The target was the multifunctional methyltransferase subunit TRM112-like protein from Ochrophyta, a member of a family of small methyltransferase partners. The site combined a β-strand rich in acidic residues with neighboring helices and a short loop, and the binder was a nanobody (VHH).

Target sequence: MRLLTHNALRNNAAAAKGKGFPLRITATEVEVKDSCPFDEHRLVFVEGLLSTLDWSALIEAASQLGIPTLPPVLTEDLAEDPEFLEALHHVLMNVHLIQGILTCPATGREFPVRDGIPNMVLEEEDCEHVRY

Starting nanobody: QVQLQESGGGLVQPGSSLRLSCAASGFTFSKYVMHWVRQAPGKGPEWVSSIFLDGSDTNYATSVKGRFSISRDNPSKTLYLQMNSLRPEDSAVYYCAANELPSGRKDSRVKLYRGQGTQVTVSS

In silico complex, binder last:
């Protein structure tokens, strides 16, 4: 599981009352793969993400994986710095949680991560917003 | 061979302080990121704090920020957690955890190791 994916994952169960984010990470295995090389295309992509990322959640998740922390505050000077954007791309795209547990901060529900794949299976009480 | 041994837990009253220690062996301590993780009965584990190699880079969970202070002494291979203004919700088993910094230059897979824990109980 990439950290970019973690920044979007939440417990959407009704019991979480919209507070199922960020999921707490308890990692047992982490992998770094240089599978997404950085270039001008990736620079523009990462720059575009800055407005949508939850920065505090990303910083906390990186620490939970034992990855060097990005700056705690995202300043406008940083948002224009190519070296920072390259470091951000690396943290978002090359760092993978392989084994661990994601825990909802509101309900304490656990979602296992096995071989890099989070099990986010929704149960009936989890599906507040789905109409069928 | 990674060995982590926590100590310093106990039963204290709300508003008290405790200092946890973690003695490490079987690895080059100064090359490892160190963490505190806690787990209350019937709850999932909760990350508390991390400290990076030379001790200059630290992070805290929002629930403990301003009350807890993580530190390390690399010569003595010891990690610390200073816990101030303790609350009943801080009651948990506290685990020391460690991982080597993953290399960004080559594919690398690292495990995070956890100790056996020390019990902290905050009650009146």
């Amino acid at each position: 599981m990439r950290l970019l994916t973690h920044n979007a994952l939440r417990n959407n169960a009704a019991a979480a009352k919209g507070k199922g984010f960020p999921l707490r990470i308890t990692a047992t295995e982490v992998e770094v793969k240089d599978s997404c090389p950085f270039d001008e295309h990736r620079l523009v992509f990462v720059e575009g993400l800055l407005s949508t990322l939850d920065w505090s959640a990303l910083i906390e998740a990186a620490s939970q994986l034992g990855i060097p922390t990005l700056p705690p505050v995202l300043t406008e000077d940083l948002a224009e710095d190519p070296e920072f954007l390259e470091a951000l791309h690396h943290v978002l795209m090359n760092v993978h949680l392989i084994q661990g547990i994601l825990t909802c901060p509101a309900t304490g529900r656990e979602f296992p991560v096995r071989d890099g794949i989070p099990n986010m299976v929704l149960e009936e009480e989890d599906c507040e917003h789905v109409r069928y | 061979q990674v060995q982590l041994q926590e100590s310093g837990g106990g039963l204290v009253q709300p508003g008290s302080s405790l200092r946890l220690s973690c003695a490490a062996s079987g690895f080059t301590f100064s090359k490892y990121v160190m963490h505190w993780v806690r787990q209350a009965p019937g709850k999932g584990p909760e990350w508390v704090s991390s400290i990076f190699l030379d001790g200059s880079d630290t992070n805290y969970a929002t629930s403990v920020k301003g009350r807890f202070s993580i530190s390390r002494d690399n010569p003595s291979k010891t990690l610390y957690l200073q816990m101030n203004s303790l609350r009943p919700e801080d009651s948990a088993v506290y685990y020391c955890a460690a991982n080597e910094l993953p290399s960004g230059r080559k594919d690398s897979r690292v495990k995070l190791y956890r100790g056996q824990g020390t019990q902290v109980t905050v009650s009146s």

Numbering is sequential along each chain and follows no antibody scheme. All structures were predicted, and the effect of each substitution was computed rather than measured.

At the start, the binder's CDR3 ran along target residues T28 to V32, pairing backbone to backbone. CDR1, CDR2 and framework residue W47 covered the target's helix and loop from E60 to T69. Each variant was made from and compared with the best design so far, called the reference.

The first variant combined D107->R and S108->R in CDR3. D107 had rested against target K33 and hydrogen-bonded to the D34 backbone, while S108 had paired with the backbone of target V32. The pair ranked worse, and the binder could not be placed reliably. A run of positive charges near target K33 may have been unfavorable, but the two substitutions were not separated here.

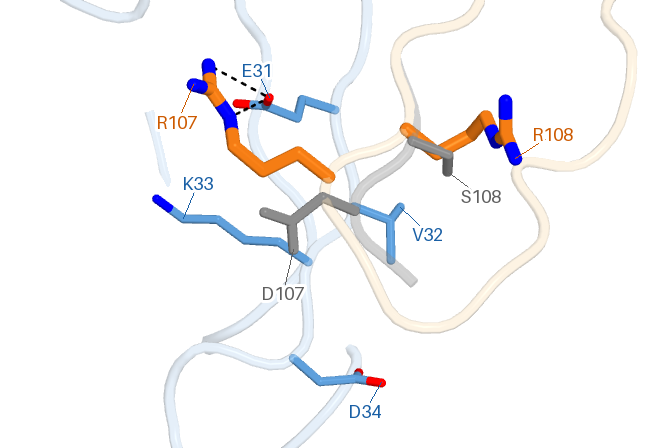
D107->R and S108->R beside target E31, V32, K33 and D34, with old side chains gray, new ones orange and target residues blue. Dashes in these pictures mark polar contacts in a single prediction; the text follows the consensus of the predictions, so the two can differ.

S50->E changed a CDR2 serine that hydrogen-bonded to the backbone of target S63. The predicted effect was negative. No dependable pose emerged, though glutamate is plausibly too long for this spot and cannot donate a hydrogen bond as serine does.

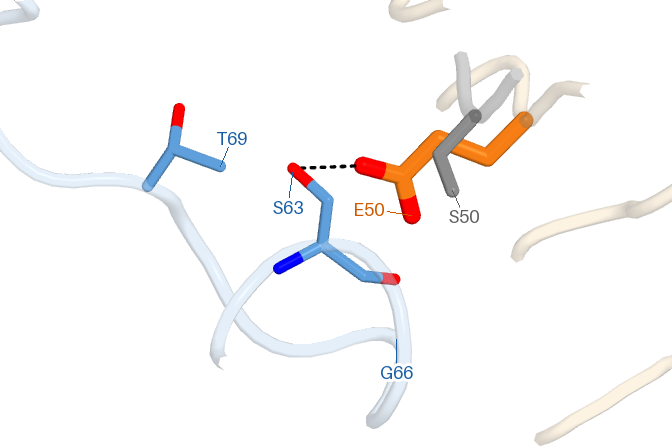
S50->E with target S63, G66 and T69.

N99->P and L112->I were made together in CDR3. N99 had only grazed target L65 and G66, whereas L112 had lain against target A27, T28 and V30 and shared a backbone hydrogen bond with T28. This variant ranked far worse, leaving the binding geometry uncertain. Proline might have distorted the base of the loop, or the β-branched isoleucine might have fitted poorly.

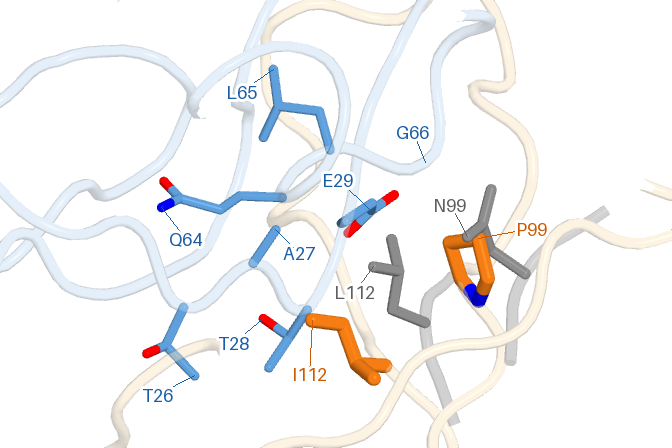
N99->P and L112->I laid onto the reference pose, with target T26, A27, T28, E29, Q64, L65 and G66.

Another CDR3 pair was K106->R and S108->R. Both original residues sat by target V32, K106 in marginal contact and S108 bonded through its backbone. The calculation disfavored the change. R108 kept the backbone bond and R106 merely skimmed target V32 and D34, so the added bulk apparently earned little.

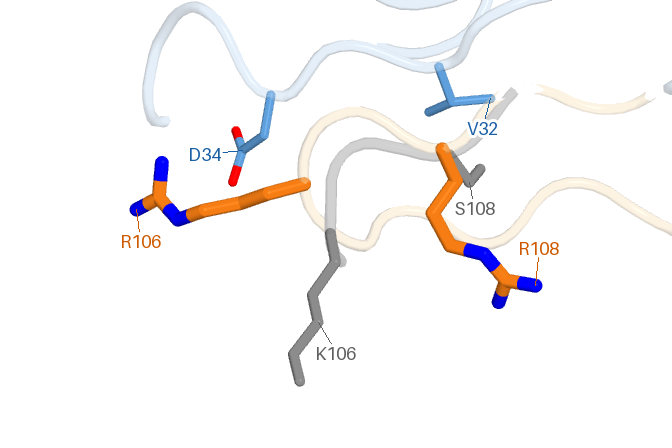
K106->R and S108->R near target V32 and D34.

K111->P replaced a CDR3 lysine that lightly touched target T28 and E29. It underperformed in silico. Proline retained only a faint contact with T28. Since binder residues 110 and 112 both paired with the target strand, a rigid ring between them may have strained that pairing.

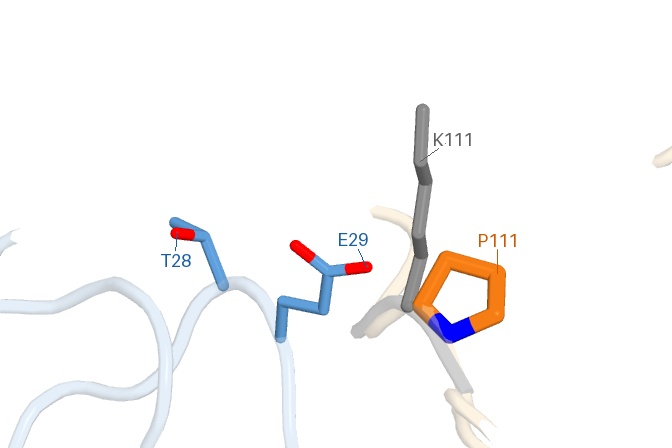
K111->P opposite target T28 and E29.

In CDR2, F52->R removed an aromatic ring that lay across target G66, I67, P68 and T69. The ranking was essentially unchanged. Arginine only brushed P68 and T69, and binder S50 and N59 lost their hydrogen bonds to target S63. New contacts may have compensated: binder V33 moved from target G66 to P68, binder H35 met G66, and the binder's G44 backbone bonded to target R24. The substitution was not kept.

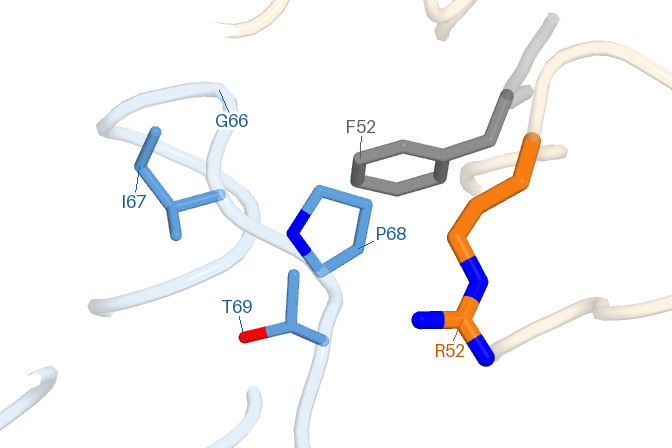
F52->R over target G66, I67, P68 and T69.

D57->E in CDR2 came with K106->V in CDR3. D57 had hydrogen-bonded to target T69, and K106 had scarcely reached target V32. The predicted effect was neutral, so the reference stood. E57 and V106 made only glancing contact with those same partners, suggesting that neither the T69 bond nor the lysine was essential.

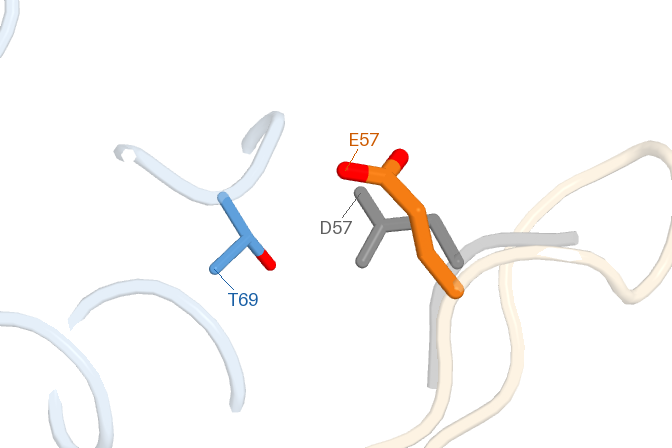
D57->E next to target T69.

V110->I enlarged a CDR3 valine that both leaned on target V30 and paired with its backbone. The modelled interface improved, and this variant became the reference. The backbone bond persisted but the side-chain packing on V30 did not, so the contacts did not explain the gain. Both residues are β-branched and generally suit a strand.

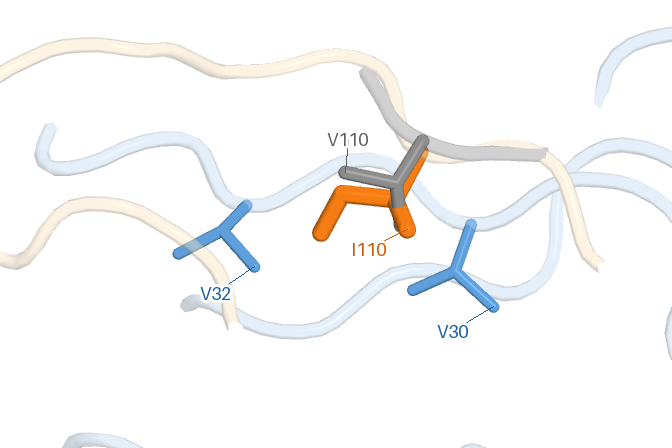
V110->I with target V30 and V32.

With I110 in place, F52->H was paired with N99->T. F52 had covered the target loop from G66 to T69, and N99 in this reference hydrogen-bonded to the G66 backbone. The variant was strongly disfavored and gave no trustworthy pose. Because arginine had been tolerated at 52, suspicion fell on the loss of N99, although histidine could have had its own cost.

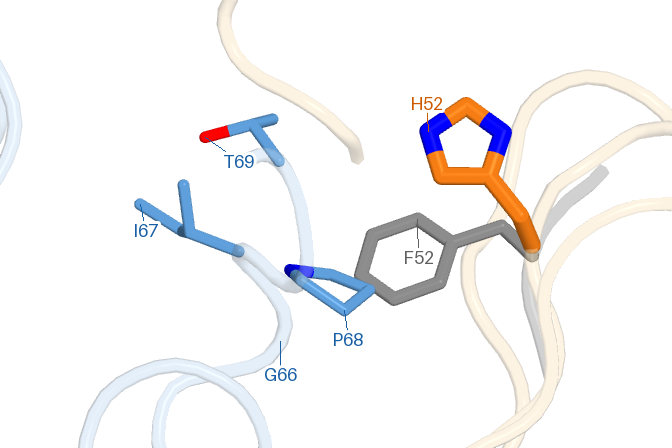
F52->H by target G66, I67, P68 and T69.

S108->R was then made alone, at the serine whose backbone paired with target V32. It ranked worse than the reference. Arginine preserved that bond and added no contact, which left the cause of the penalty unclear.

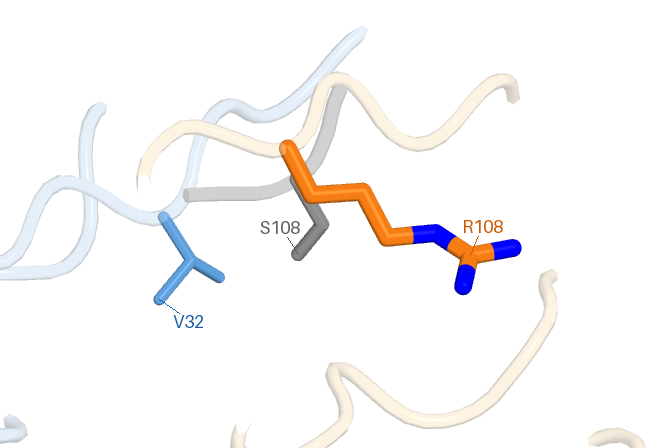
S108->R alongside target V32.

R109->N shortened a CDR3 arginine that formed salt bridges with target E29 and E31 and also touched I98. The modelled interface deteriorated sharply, and the binder's position became uncertain. A short, neutral asparagine cannot form those salt bridges, so lost charge pairing was the likely cause.

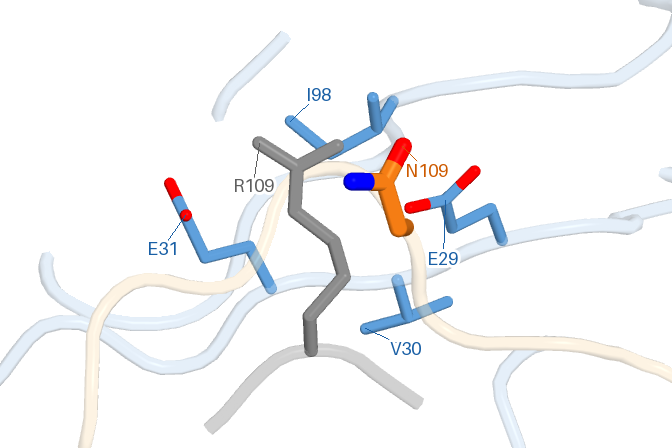
R109->N laid onto the reference pose, with target E29, V30, E31 and I98.

The next variant joined L101->D to S108->R. In CDR3, L101 had sat against target P68, and S108 had its backbone bond to target V32. The combination outperformed the reference in silico, and both substitutions were carried forward. D101 had no stable target contact, while R108 kept the bond and now also packed against V32. Binder V33 shifted from target G66 to P68, binder S50 joined it there, and binder H35 reached G66. The binder gave up the E46 salt bridge to target R24 and the S50 bond to target S63. As S108->R alone had been unfavorable, the gain seemed to require L101->D, perhaps through a change in how CDR3 settled.

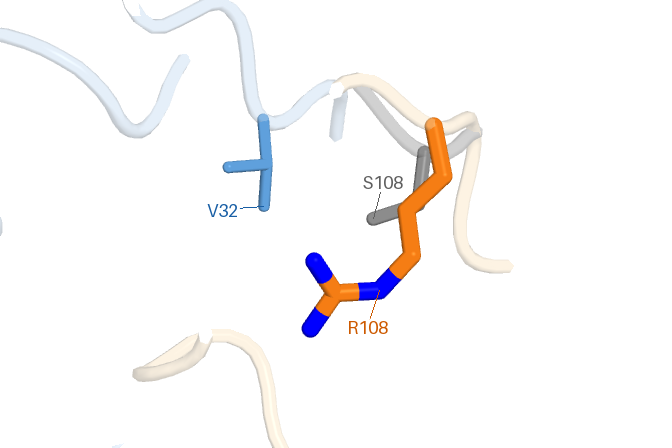
S108->R and target V32.

R108->D reversed the charge of the binder arginine that now packed and paired with target V32. The predicted effect was strongly negative. The backbone bond survived, but the packing vanished, and binder V33, H35 and S50 reverted to their earlier arrangement. Binder K106 gained contact with target D34. Aspartate was probably too short to cover V32 and may have been repelled by target E31 and D34.

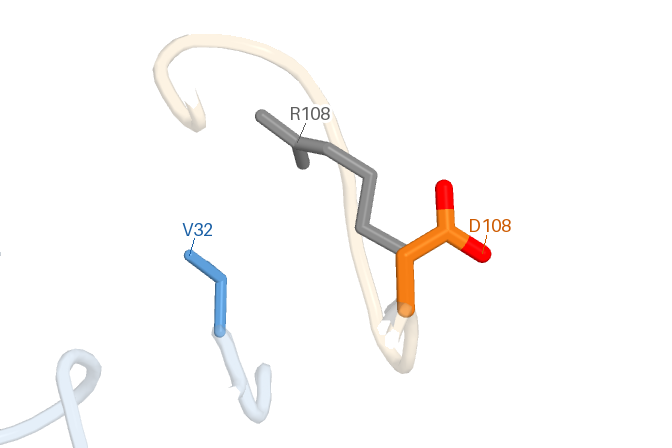
R108->D at target V32.

P102->L altered a CDR3 proline that nestled against target G66 and I67 and bonded through its backbone to target H90. The variant ranked worse. Leucine kept the H90 bond and touched target V30, L65 and I67, while binder V33, H35 and S50 lost their packing on the target loop. Hydrogen bonds gained in CDR2 did not make up the difference, so proline's rigidity may have mattered more than hydrophobic reach.

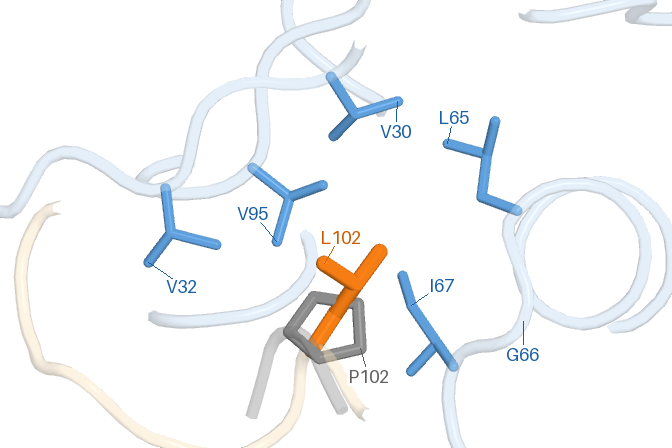
P102->L among target V30, V32, L65, G66, I67 and V95.

L112->F placed an aromatic ring where the binder's leucine had contacted target A27 through V30 and paired with the T28 backbone. The calculation favored it, making this the new reference. Phenylalanine retained the backbone bond and the packing on A27, T28 and V30, and it exchanged target E29 for L65. The larger side chain probably filled the hydrophobic space between strand and helix better. Binder E46 regained its salt bridge to target R24, and binder V33 and S50 left target P68 for G66 and S63.

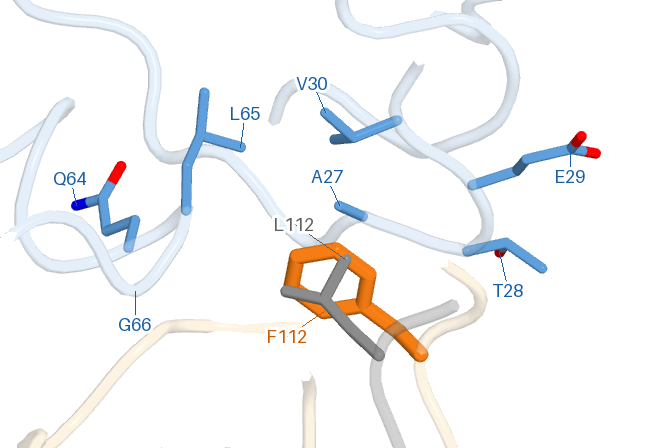
L112->F with target A27, T28, E29, V30, Q64, L65 and G66.

D101->Y replaced a binder aspartate that, in this reference, lay against target P68. The two designs ranked about equally, and aspartate stayed. Tyrosine also met P68, while binder F52 moved from that residue to target S63 and T69, and binder D57 lost some contact with T69. A negative charge at 101 thus appeared unnecessary.

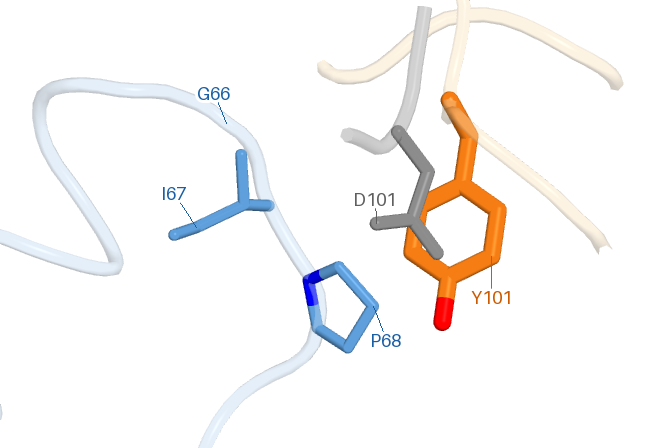
D101->Y near target G66, I67 and P68.

R109->N and I110->R together moved an arginine one place along CDR3. R109 had bridged target E29 and E31, and I110 had paired with the backbone of target V30. This variant underperformed badly in silico, with no reliable placement of the binder. Adjacent strand residues point in opposite directions, so R110 probably could not replace the lost salt bridges. R109->N had already caused a large drop by itself.

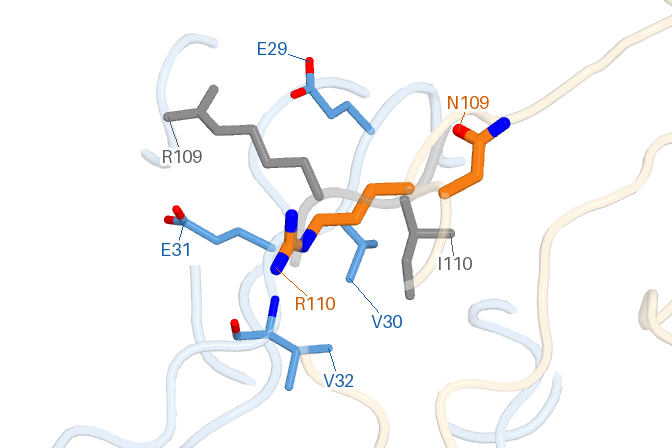
R109->N and I110->R laid onto the reference pose, with target E29, V30, E31 and V32.

R105->H changed a CDR3 arginine that made salt bridges with target D34 and E86, and both packed against and hydrogen-bonded to target H90. The modelled interface deteriorated. Histidine only grazed target V32, and binder N99, D101 and P102 lost contacts with target L65, P68 and G66, respectively. Binder D107 gained a backbone bond to V32 but came close to the like-charged target E31. Shorter and mostly neutral, histidine presumably could not hold the loop against the two acidic partners.

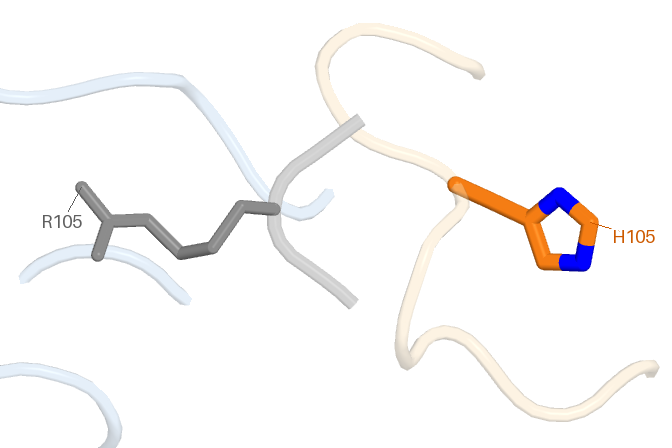
R105->H, with the old binder laid onto the new pose and no target residue near enough to draw.

The best design overall carried L101->D, S108->R, V110->I and L112->F, all in CDR3. It ranked far better than the start, and its interface was predicted with confidence.

Final nanobody: QVQLQESGGGLVQPGSSLRLSCAASGFTFSKYVMHWVRQAPGKGPEWVSSIFLDGSDTNYATSVKGRFSISRDNPSKTLYLQMNSLRPEDSAVYYCAANEDPSGRKDRRIKFYRGQGTQVTVSS

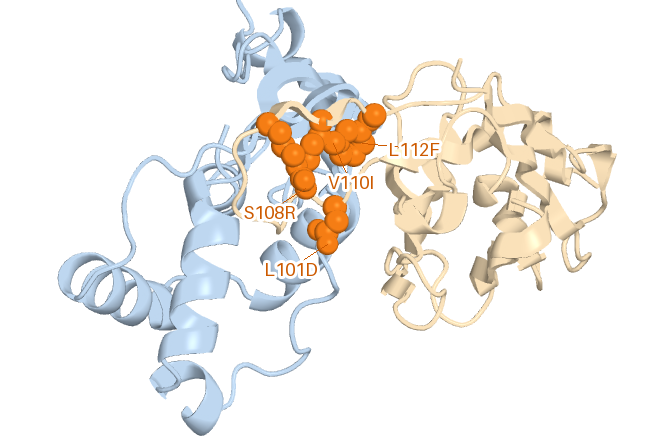
The whole final complex, with the target pale blue, the binder pale orange and the side chains that differ from the start as orange spheres.

Against this target, the predictions favored a CDR3 whose backbone at 108, 110 and 112 paired with target V32, V30 and T28. Isoleucine was preferred to valine at 110, and phenylalanine, which reached target L65, to leucine at 112. The acidic surface suited long, positive side chains, with binder R109 meeting target E29 and E31 and binder R105 meeting target D34 and E86. Arginine at 108 was favored only when introduced with L101->D. Near the target's helix and loop, the calculation preferred a small hydrogen-bond donor at binder position 50, proline at 102 and possibly asparagine at 99. Framework residues P45, E46 and W47 added contacts but were never varied.

Binder positions 52, 57, 101 and 106 each tolerated some change. The predictions argued against shortening the arginines at 105 and 109, placing an acidic residue at 50 or 108, and putting proline into the paired strand at 111.